# An antibody Fv at the surface of a DUF1801 protein

The starting design was an antibody Fv set against a DUF1801 domain-containing protein from an Actinomycetes bacterium. All structures here were computed, and every effect on binding is a prediction rather than a measurement.

Target sequence: MDDYLAKVDPAGASTVRAMFATITEAHPELRPVIAWNQPMLRREDDYVFGVSVQTRHILLAPWGGRALEAATPLLDGYKVNIKTVQVPLDWDVDRSILLAMVENRLAELDEDVA

Starting design: VH: EVQLVQSGAEVKKPGASVKVSCKASGYTSTDNIVYWVRQAPGQGLEWIGEIETVMFATNFNEKFKSRATLTVDTSTSTAYLELSSLRSEDTAVYYCARGPGSQYWGQGTLVTVSS VL: DIQMTQSPSSLSASVGDRVTITCKASQNVYRLVAWFQQKPGKAPKGLIRSASTLLSGVPSRFSGSGSGTDFTLTISSLQPEDFATYYCQQRYDTPYTFGQGTKVEIK

Predicted starting complex, target first:
Amino acid sequence: MDDYLAKVDPAGASTVRAMFATITEAHPELRPVIAWNQPMLRREDDYVFGVSVQTRHILLAPWGGRALEAATPLLDGYKVNIKTVQVPLDWDVDRSILLAMVENRLAELDEDVA
Amino acid sequence: EVQLVQSGAEVKKPGASVKVSCKASGYTSTDNIVYWVRQAPGQGLEWIGEIETVMFATNFNEKFKSRATLTVDTSTSTAYLELSSLRSEDTAVYYCARGPGSQYWGQGTLVTVSS
Amino acid sequence: DIQMTQSPSSLSASVGDRVTITCKASQNVYRLVAWFQQKPGKAPKGLIRSASTLLSGVPSRFSGSGSGTDFTLTISSLQPEDFATYYCQQRYDTPYTFGQGTKVEIK
């Protein structure tokens, strides 16, 4: 984590730390890791949420089939790709957007457990 | 129900390349990773690598990293493994897998490399 | 690479027997172990993930246990359709290595 964030824009690094702190406060079972050379949150061996710090923005990458769609009512004014959402490097972290994505993915994972 | 259907068997010469396809059908999987595994005749399972379908990043077994390429075409729900510079020891059944704990596997694609 | 060592390499058992297969990791993999069944000429099928979580549609006679380095797959009452080779896999660190397999033969 620290090695990755040392190589990106300092505002982006600060924003990623704030996002992951916001999520892990609500869901302390989620663990920050670097996977695929990107900051990720895992529950055991399942991936829940990830980010990619680009030159001029951060990509939010909720995992699963439905997490991005679940957050869509909150995404007015954001650039939304097929599986990602673009936010500014110095994004004012929106807890409701993050938790909508993460909690939908966690619910999706729980549906697959017998 | 998720089904994984792979392309047909291939016969190749040493030094050639092969591209195996893996099409998912049925409703959307809750999983964003396509795993690739191979099994040489009479032998066990060997993990090749994986591709995630959110930002299309890959992880490889170092053994294959210089020769393997993983891609996904989201419009057709099809993943691809391309393996170049084939050798006789690459003769194996190649599998794709998806789902929690790699539950669901394609039927396998036999790749035979012989001179 | 993390090595996964299965025991036994093969076994013969009768229908109704309790079968136990073990898998030992060369280092701590926590609970991040999966188990697979493969019948001759067929693709593998997932049975267990996270050491003990039974996957959807898998019969309840299959169970898994363990953490750290020692893991067990148990078939409580062996059925004729359970004749197969079983593999463990660690999913903690790449490459995600498999055990060498355990062949279960019906007497």

Binder residues are marked HC (heavy chain) or LC (light chain), and unmarked residues belong to the target. Numbering is sequential along each chain and follows no antibody scheme.

CDR-H1 and CDR-H2 lay against the target's loop tryptophans, W36 and W63, with CDR-H1 also reaching a helix at R105, E108 and D112. LC arginines formed salt bridges with an acidic patch comprising E44, D45 and D46. Each trial modified the best design so far and was judged against it.

## Around the tryptophans

The first trial combined HC E52F and HC N59D and gave a large predicted loss. HC E52 had rested against both tryptophans and HC N59 against W36, but the variant could not be placed reliably on the target. A rigid phenyl ring may have crowded the site, or the new carboxylate may have suited the indole poorly.

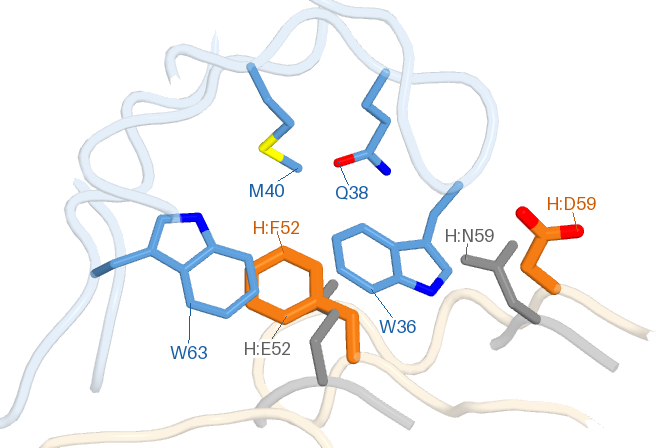
HC E52F and HC N59D beside W36, Q38, M40 and W63, with old side chains gray, new ones orange and target residues blue. Each close-up shows one of several predicted models, with close polar atoms joined by dashes; a bond that most other predictions lack is treated as absent in the text.

HC S29G with HC N32S made a poorer predicted binder. Glycine gave up a faint contact with G65. Serine still touched W63 but lacked the asparagine's hydrogen bond to the G64 backbone, perhaps being too short to reach. A new backbone hydrogen bond from HC T53 to K83 did not make up the difference.

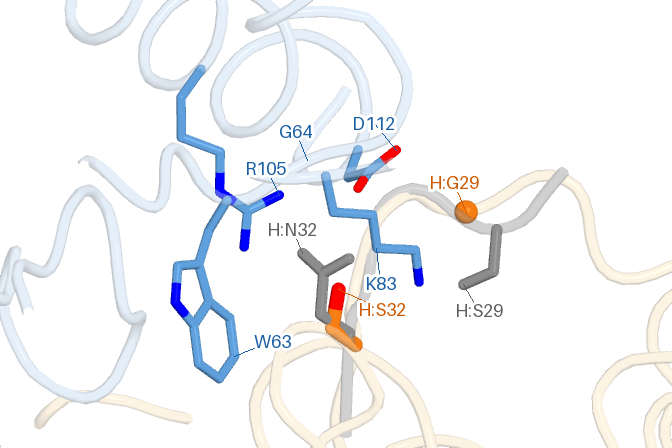
HC N32S and HC S29G with W63, G64, K83, R105 and D112.

A predicted loss also followed HC T58R and LC Y92F. Both positions stayed peripheral, the first grazing W36 and the second R42 and now R31. Elsewhere, the HC T53 bond to K83 appeared again and the HC N32 bond to G64 disappeared, suggesting an indirect cost.

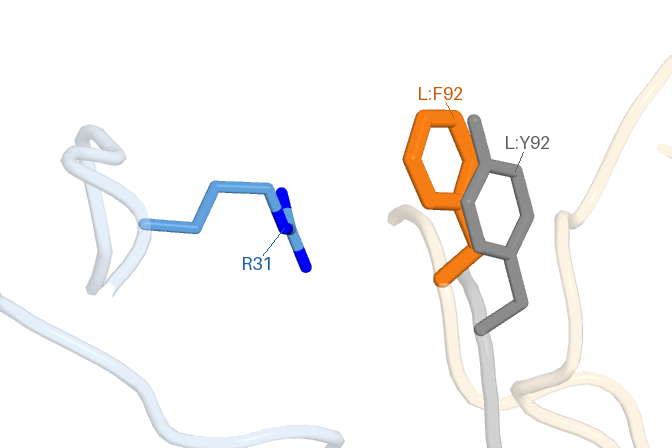
LC Y92F near the target's R31.

## The acidic patch and CDR-H2

LC R49Y and LC R91S together brought a large predicted loss. The framework residue LC R49 had formed salt bridges with D45 and D46, and LC R91 with D45. With both replaced by neutral residues, no dependable pose emerged. Charge pairing probably anchored the light chain, although neither arginine was tested alone.

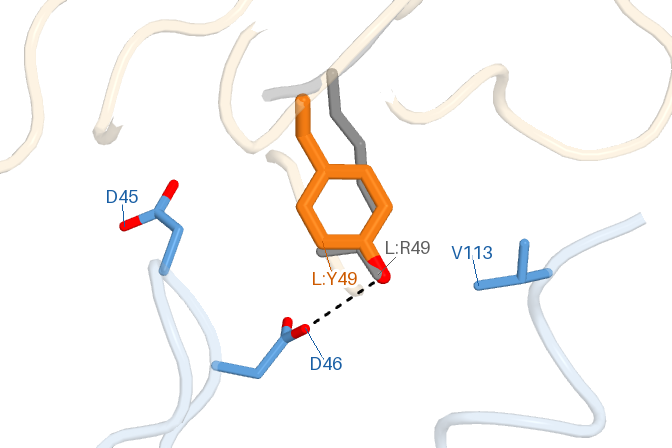
LC R49Y with D45, D46 and V113.

With HC E52R and LC R31P, the design was a much poorer predicted binder. Its placement was again uncertain. Proline could not reproduce the salt bridge from LC R31 to E44, and a long arginine may have fitted badly against the tryptophans.

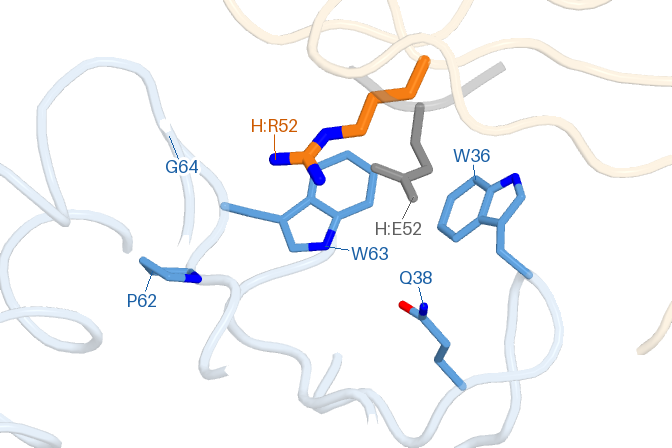
HC E52R among W36, Q38, P62, W63 and G64.

HC V34D and HC E52Q produced a predicted gain. HC position 34 had no persistent target contact before or after. Glutamine kept the packing against W36 and W63, while LC Y92 gained a backbone hydrogen bond to R42 and HC M55 left A61. A neutral side chain of glutamate's size may suit this aromatic site better than a charged or bulkier one, but the pair cannot be separated. Both substitutions were carried forward.

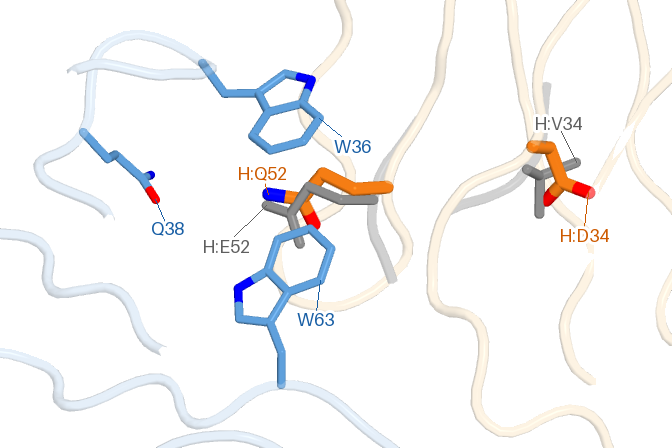
HC E52Q and HC V34D, shown with W36, Q38 and W63.

## CDR-H1 and its neighbors

The trial of HC T30N and HC N32D yielded a better predicted binder. HC position 30 exchanged contacts with E108 and D112 for hydrogen bonds to D46 and R105, partners that suit an amide able to both donate and accept. HC D32 preserved the W63 and G64 contacts and added a salt bridge to K83.

Nearby, HC Y27 engaged E108 and the HC S29 backbone bonded to R105, although the LC Y92 bond to R42 lapsed. The loop appeared to have settled more fully against the helix, and both substitutions were kept.

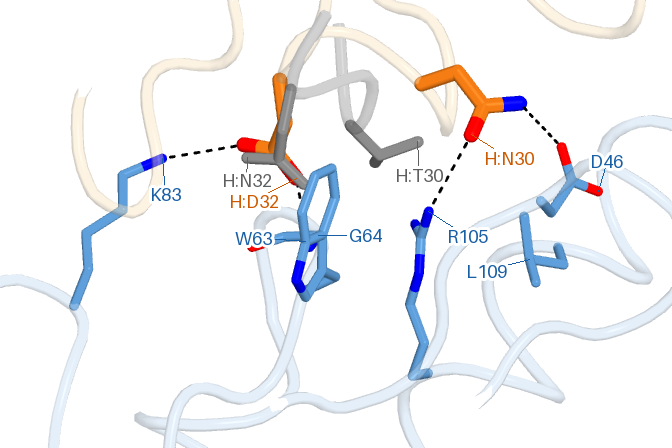
HC T30N and HC N32D with D46, W63, G64, K83, R105 and L109, the earlier binder overlaid on the new pose.

HC N30D and HC I33R led to a predicted loss. The aspartate forfeited the hydrogen bonds to D46 and R105 and put negative charge beside D46. The arginine retained isoleucine's packing against W36, Y47 and W63 and bonded to the D45 backbone, but approached R42. Repulsion at either site could have outweighed the new bond.

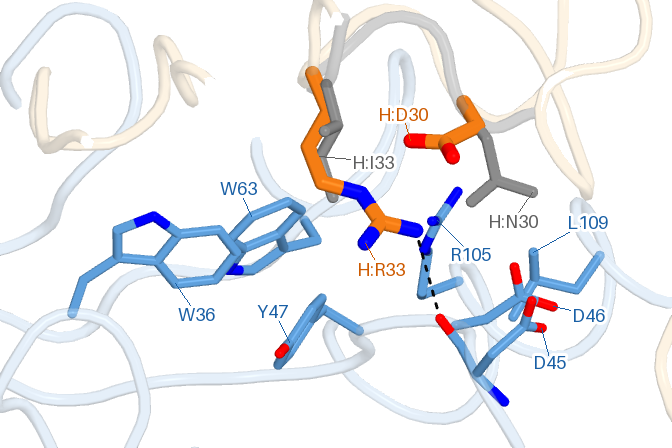
HC I33R and HC N30D with W36, D45, D46, Y47, W63, R105 and L109.

The predicted loss from HC D32P with LC Y96R was large. Proline still touched W63 but dropped the G64 hydrogen bond and K83 salt bridge. HC Y27 also lost E108, and HC S29 its bond to R105, as though the loop had shifted. The arginine, replacing a tyrosine that only brushed R42 and Y47, bonded to Y47 but brought like charge near R42.

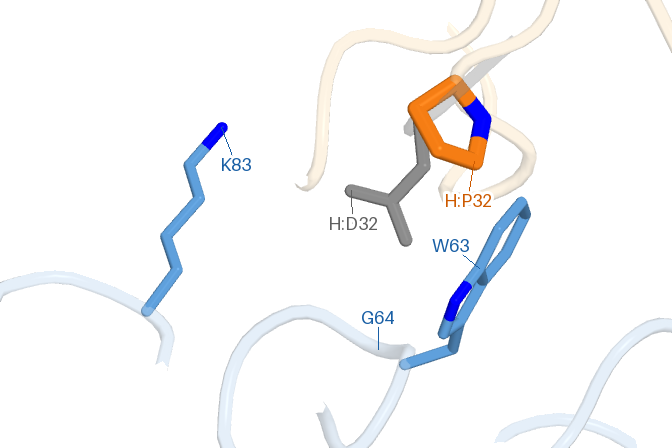
HC D32P beside W63, G64 and K83.

HC S29A and HC M55F left predicted binding essentially unchanged. Alanine lacked serine's hydroxyl but bonded to D112 through its backbone and stayed against the helix. Phenylalanine extended methionine's contacts with S52 and A61 to M40, V51 and L59. Meanwhile, HC N30 lost its R105 bond and HC P100 left D112, possibly offsetting the broader packing. Neither substitution was retained.

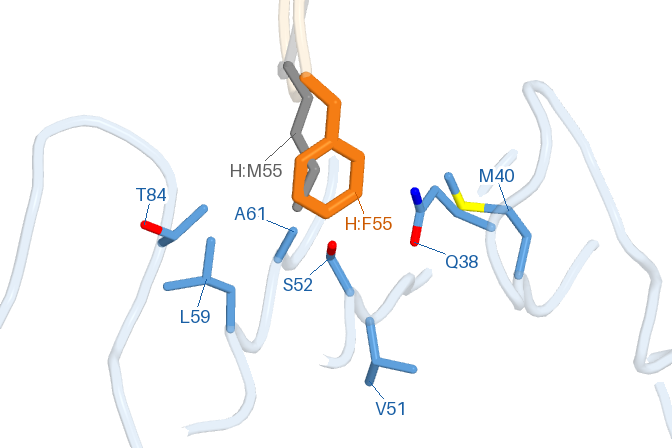
HC M55F among Q38, M40, V51, S52, L59, A61 and T84.

## The rim of the interface

A predicted gain came with HC A57L and HC T58S. Leucine packed against W36, as alanine had, and its backbone now formed a hydrogen bond to that residue. HC position 58 remained marginal, and HC Y27 lost its packing on E108. The larger nonpolar side chain may have covered the indole better. This pair joined the best design so far.

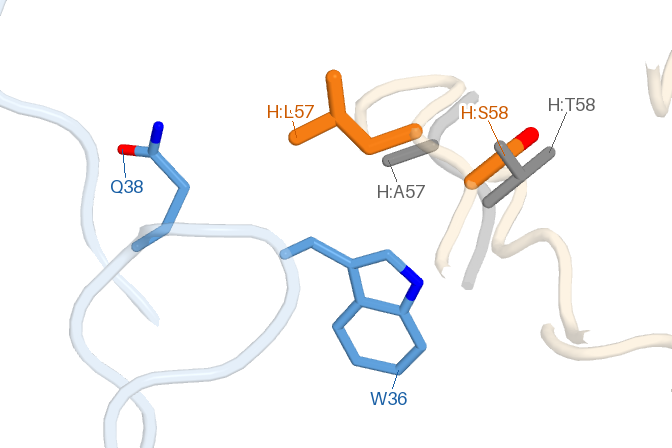
HC A57L and HC T58S near W36 and Q38.

HC S58I with LC L32P was a poorer predicted binder. Isoleucine, like serine, only skimmed W36, while proline kept leucine's E44 contact and added D45. LC R31 gained packing on E44, LC Y96 bonded to R42, and HC M55 left S52. These contacts did not readily explain the result.

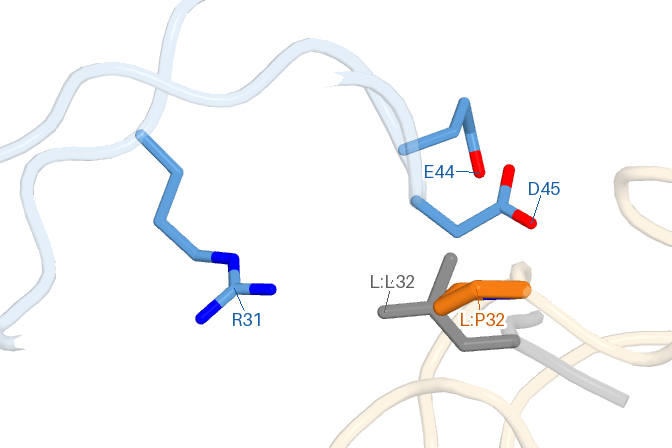
LC L32P with the target's R31, E44 and D45.

Making HC Y27F and reverting HC L57A resulted in a predicted loss. Without its hydroxyl, HC position 27 no longer held E108. HC S29 lost its contacts with R105, E108 and L109, although HC N30 gained packing on E108 and HC M55 on A61. Alanine kept both the packing and the backbone bond to W36, so that bond did not require leucine. A looser grip on the helix or reduced coverage of W36 could have been responsible.

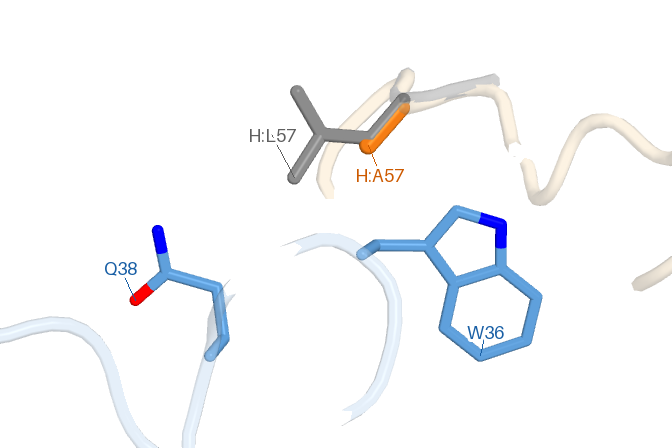
HC L57A next to W36 and Q38.

LC S50I and LC Y92K made no appreciable predicted difference. Isoleucine replaced a hydrogen bond to E44 with packing, and lysine traded tyrosine's contact with the target's R31 for a backbone bond to R42. These edge positions seemed tolerant, and the best design so far stood.

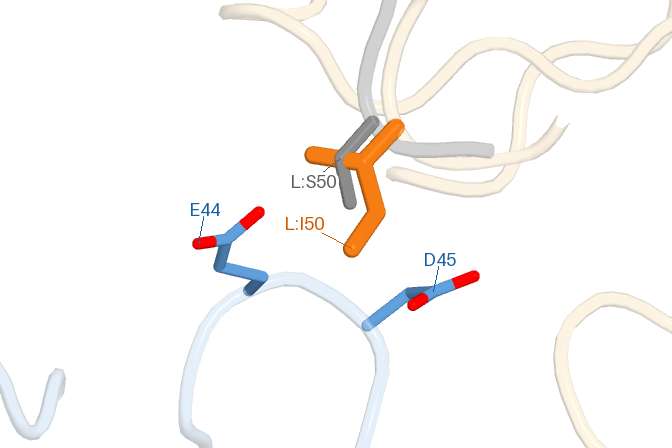
LC S50I beside E44 and D45.

HC S29Y, paired with the reversion HC S58T, gave a predicted loss. Serine had bonded to R105 and D112 and packed against E108 and L109, whereas tyrosine made no lasting contact. HC N30 also lost its bonds to D46 and R105, while HC position 58 stayed peripheral. The ring was probably too large for a space that had accepted serine or alanine.

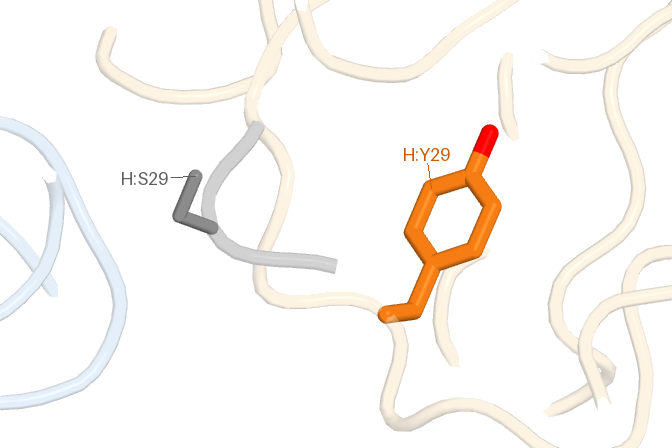
HC S29Y with the earlier binder overlaid on the new pose and no target residue near enough to draw.

## The whole interface

The best design overall carried HC T30N, N32D, V34D, E52Q, A57L and T58S, with the light chain unchanged. It was a far better predicted binder than the start, and its interface was modelled with confidence.

Final design: VH: EVQLVQSGAEVKKPGASVKVSCKASGYTSNDDIDYWVRQAPGQGLEWIGEIQTVMFLSNFNEKFKSRATLTVDTSTSTAYLELSSLRSEDTAVYYCARGPGSQYWGQGTLVTVSS VL: DIQMTQSPSSLSASVGDRVTITCKASQNVYRLVAWFQQKPGKAPKGLIRSASTLLSGVPSRFSGSGSGTDFTLTISSLQPEDFATYYCQQRYDTPYTFGQGTKVEIK

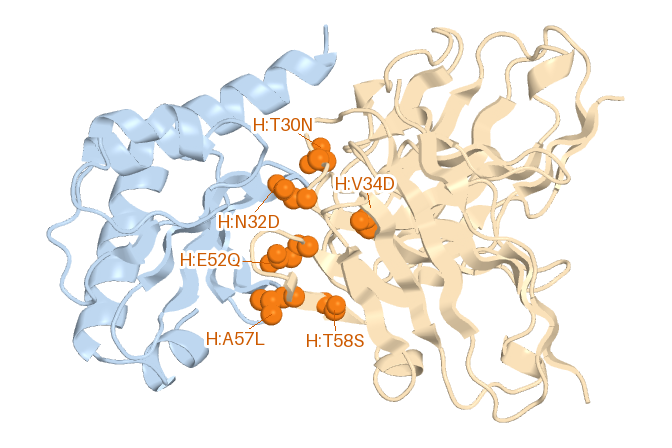
The final complex, with the target pale blue, the binder pale orange and side chains that differ from the start as orange spheres.

Because substitutions came in pairs, individual preferences remain inferences. Around W36 and W63, the predictions favored neutral packing from HC I33, Q52 and L57. CDR-H1 did best with aspartate at HC 32 for G64 and K83, an amide at HC 30 for D46 and R105, a small residue at HC 29 against the helix, and tyrosine at HC 27 for E108. The acidic patch favored positive partners, notably LC R49 and R91.

The predictions argued against bulky side chains at HC 29 and 52, like charges near D46 or R42, proline at HC 32 or LC 31 and 32, and removal of the light-chain salt bridges.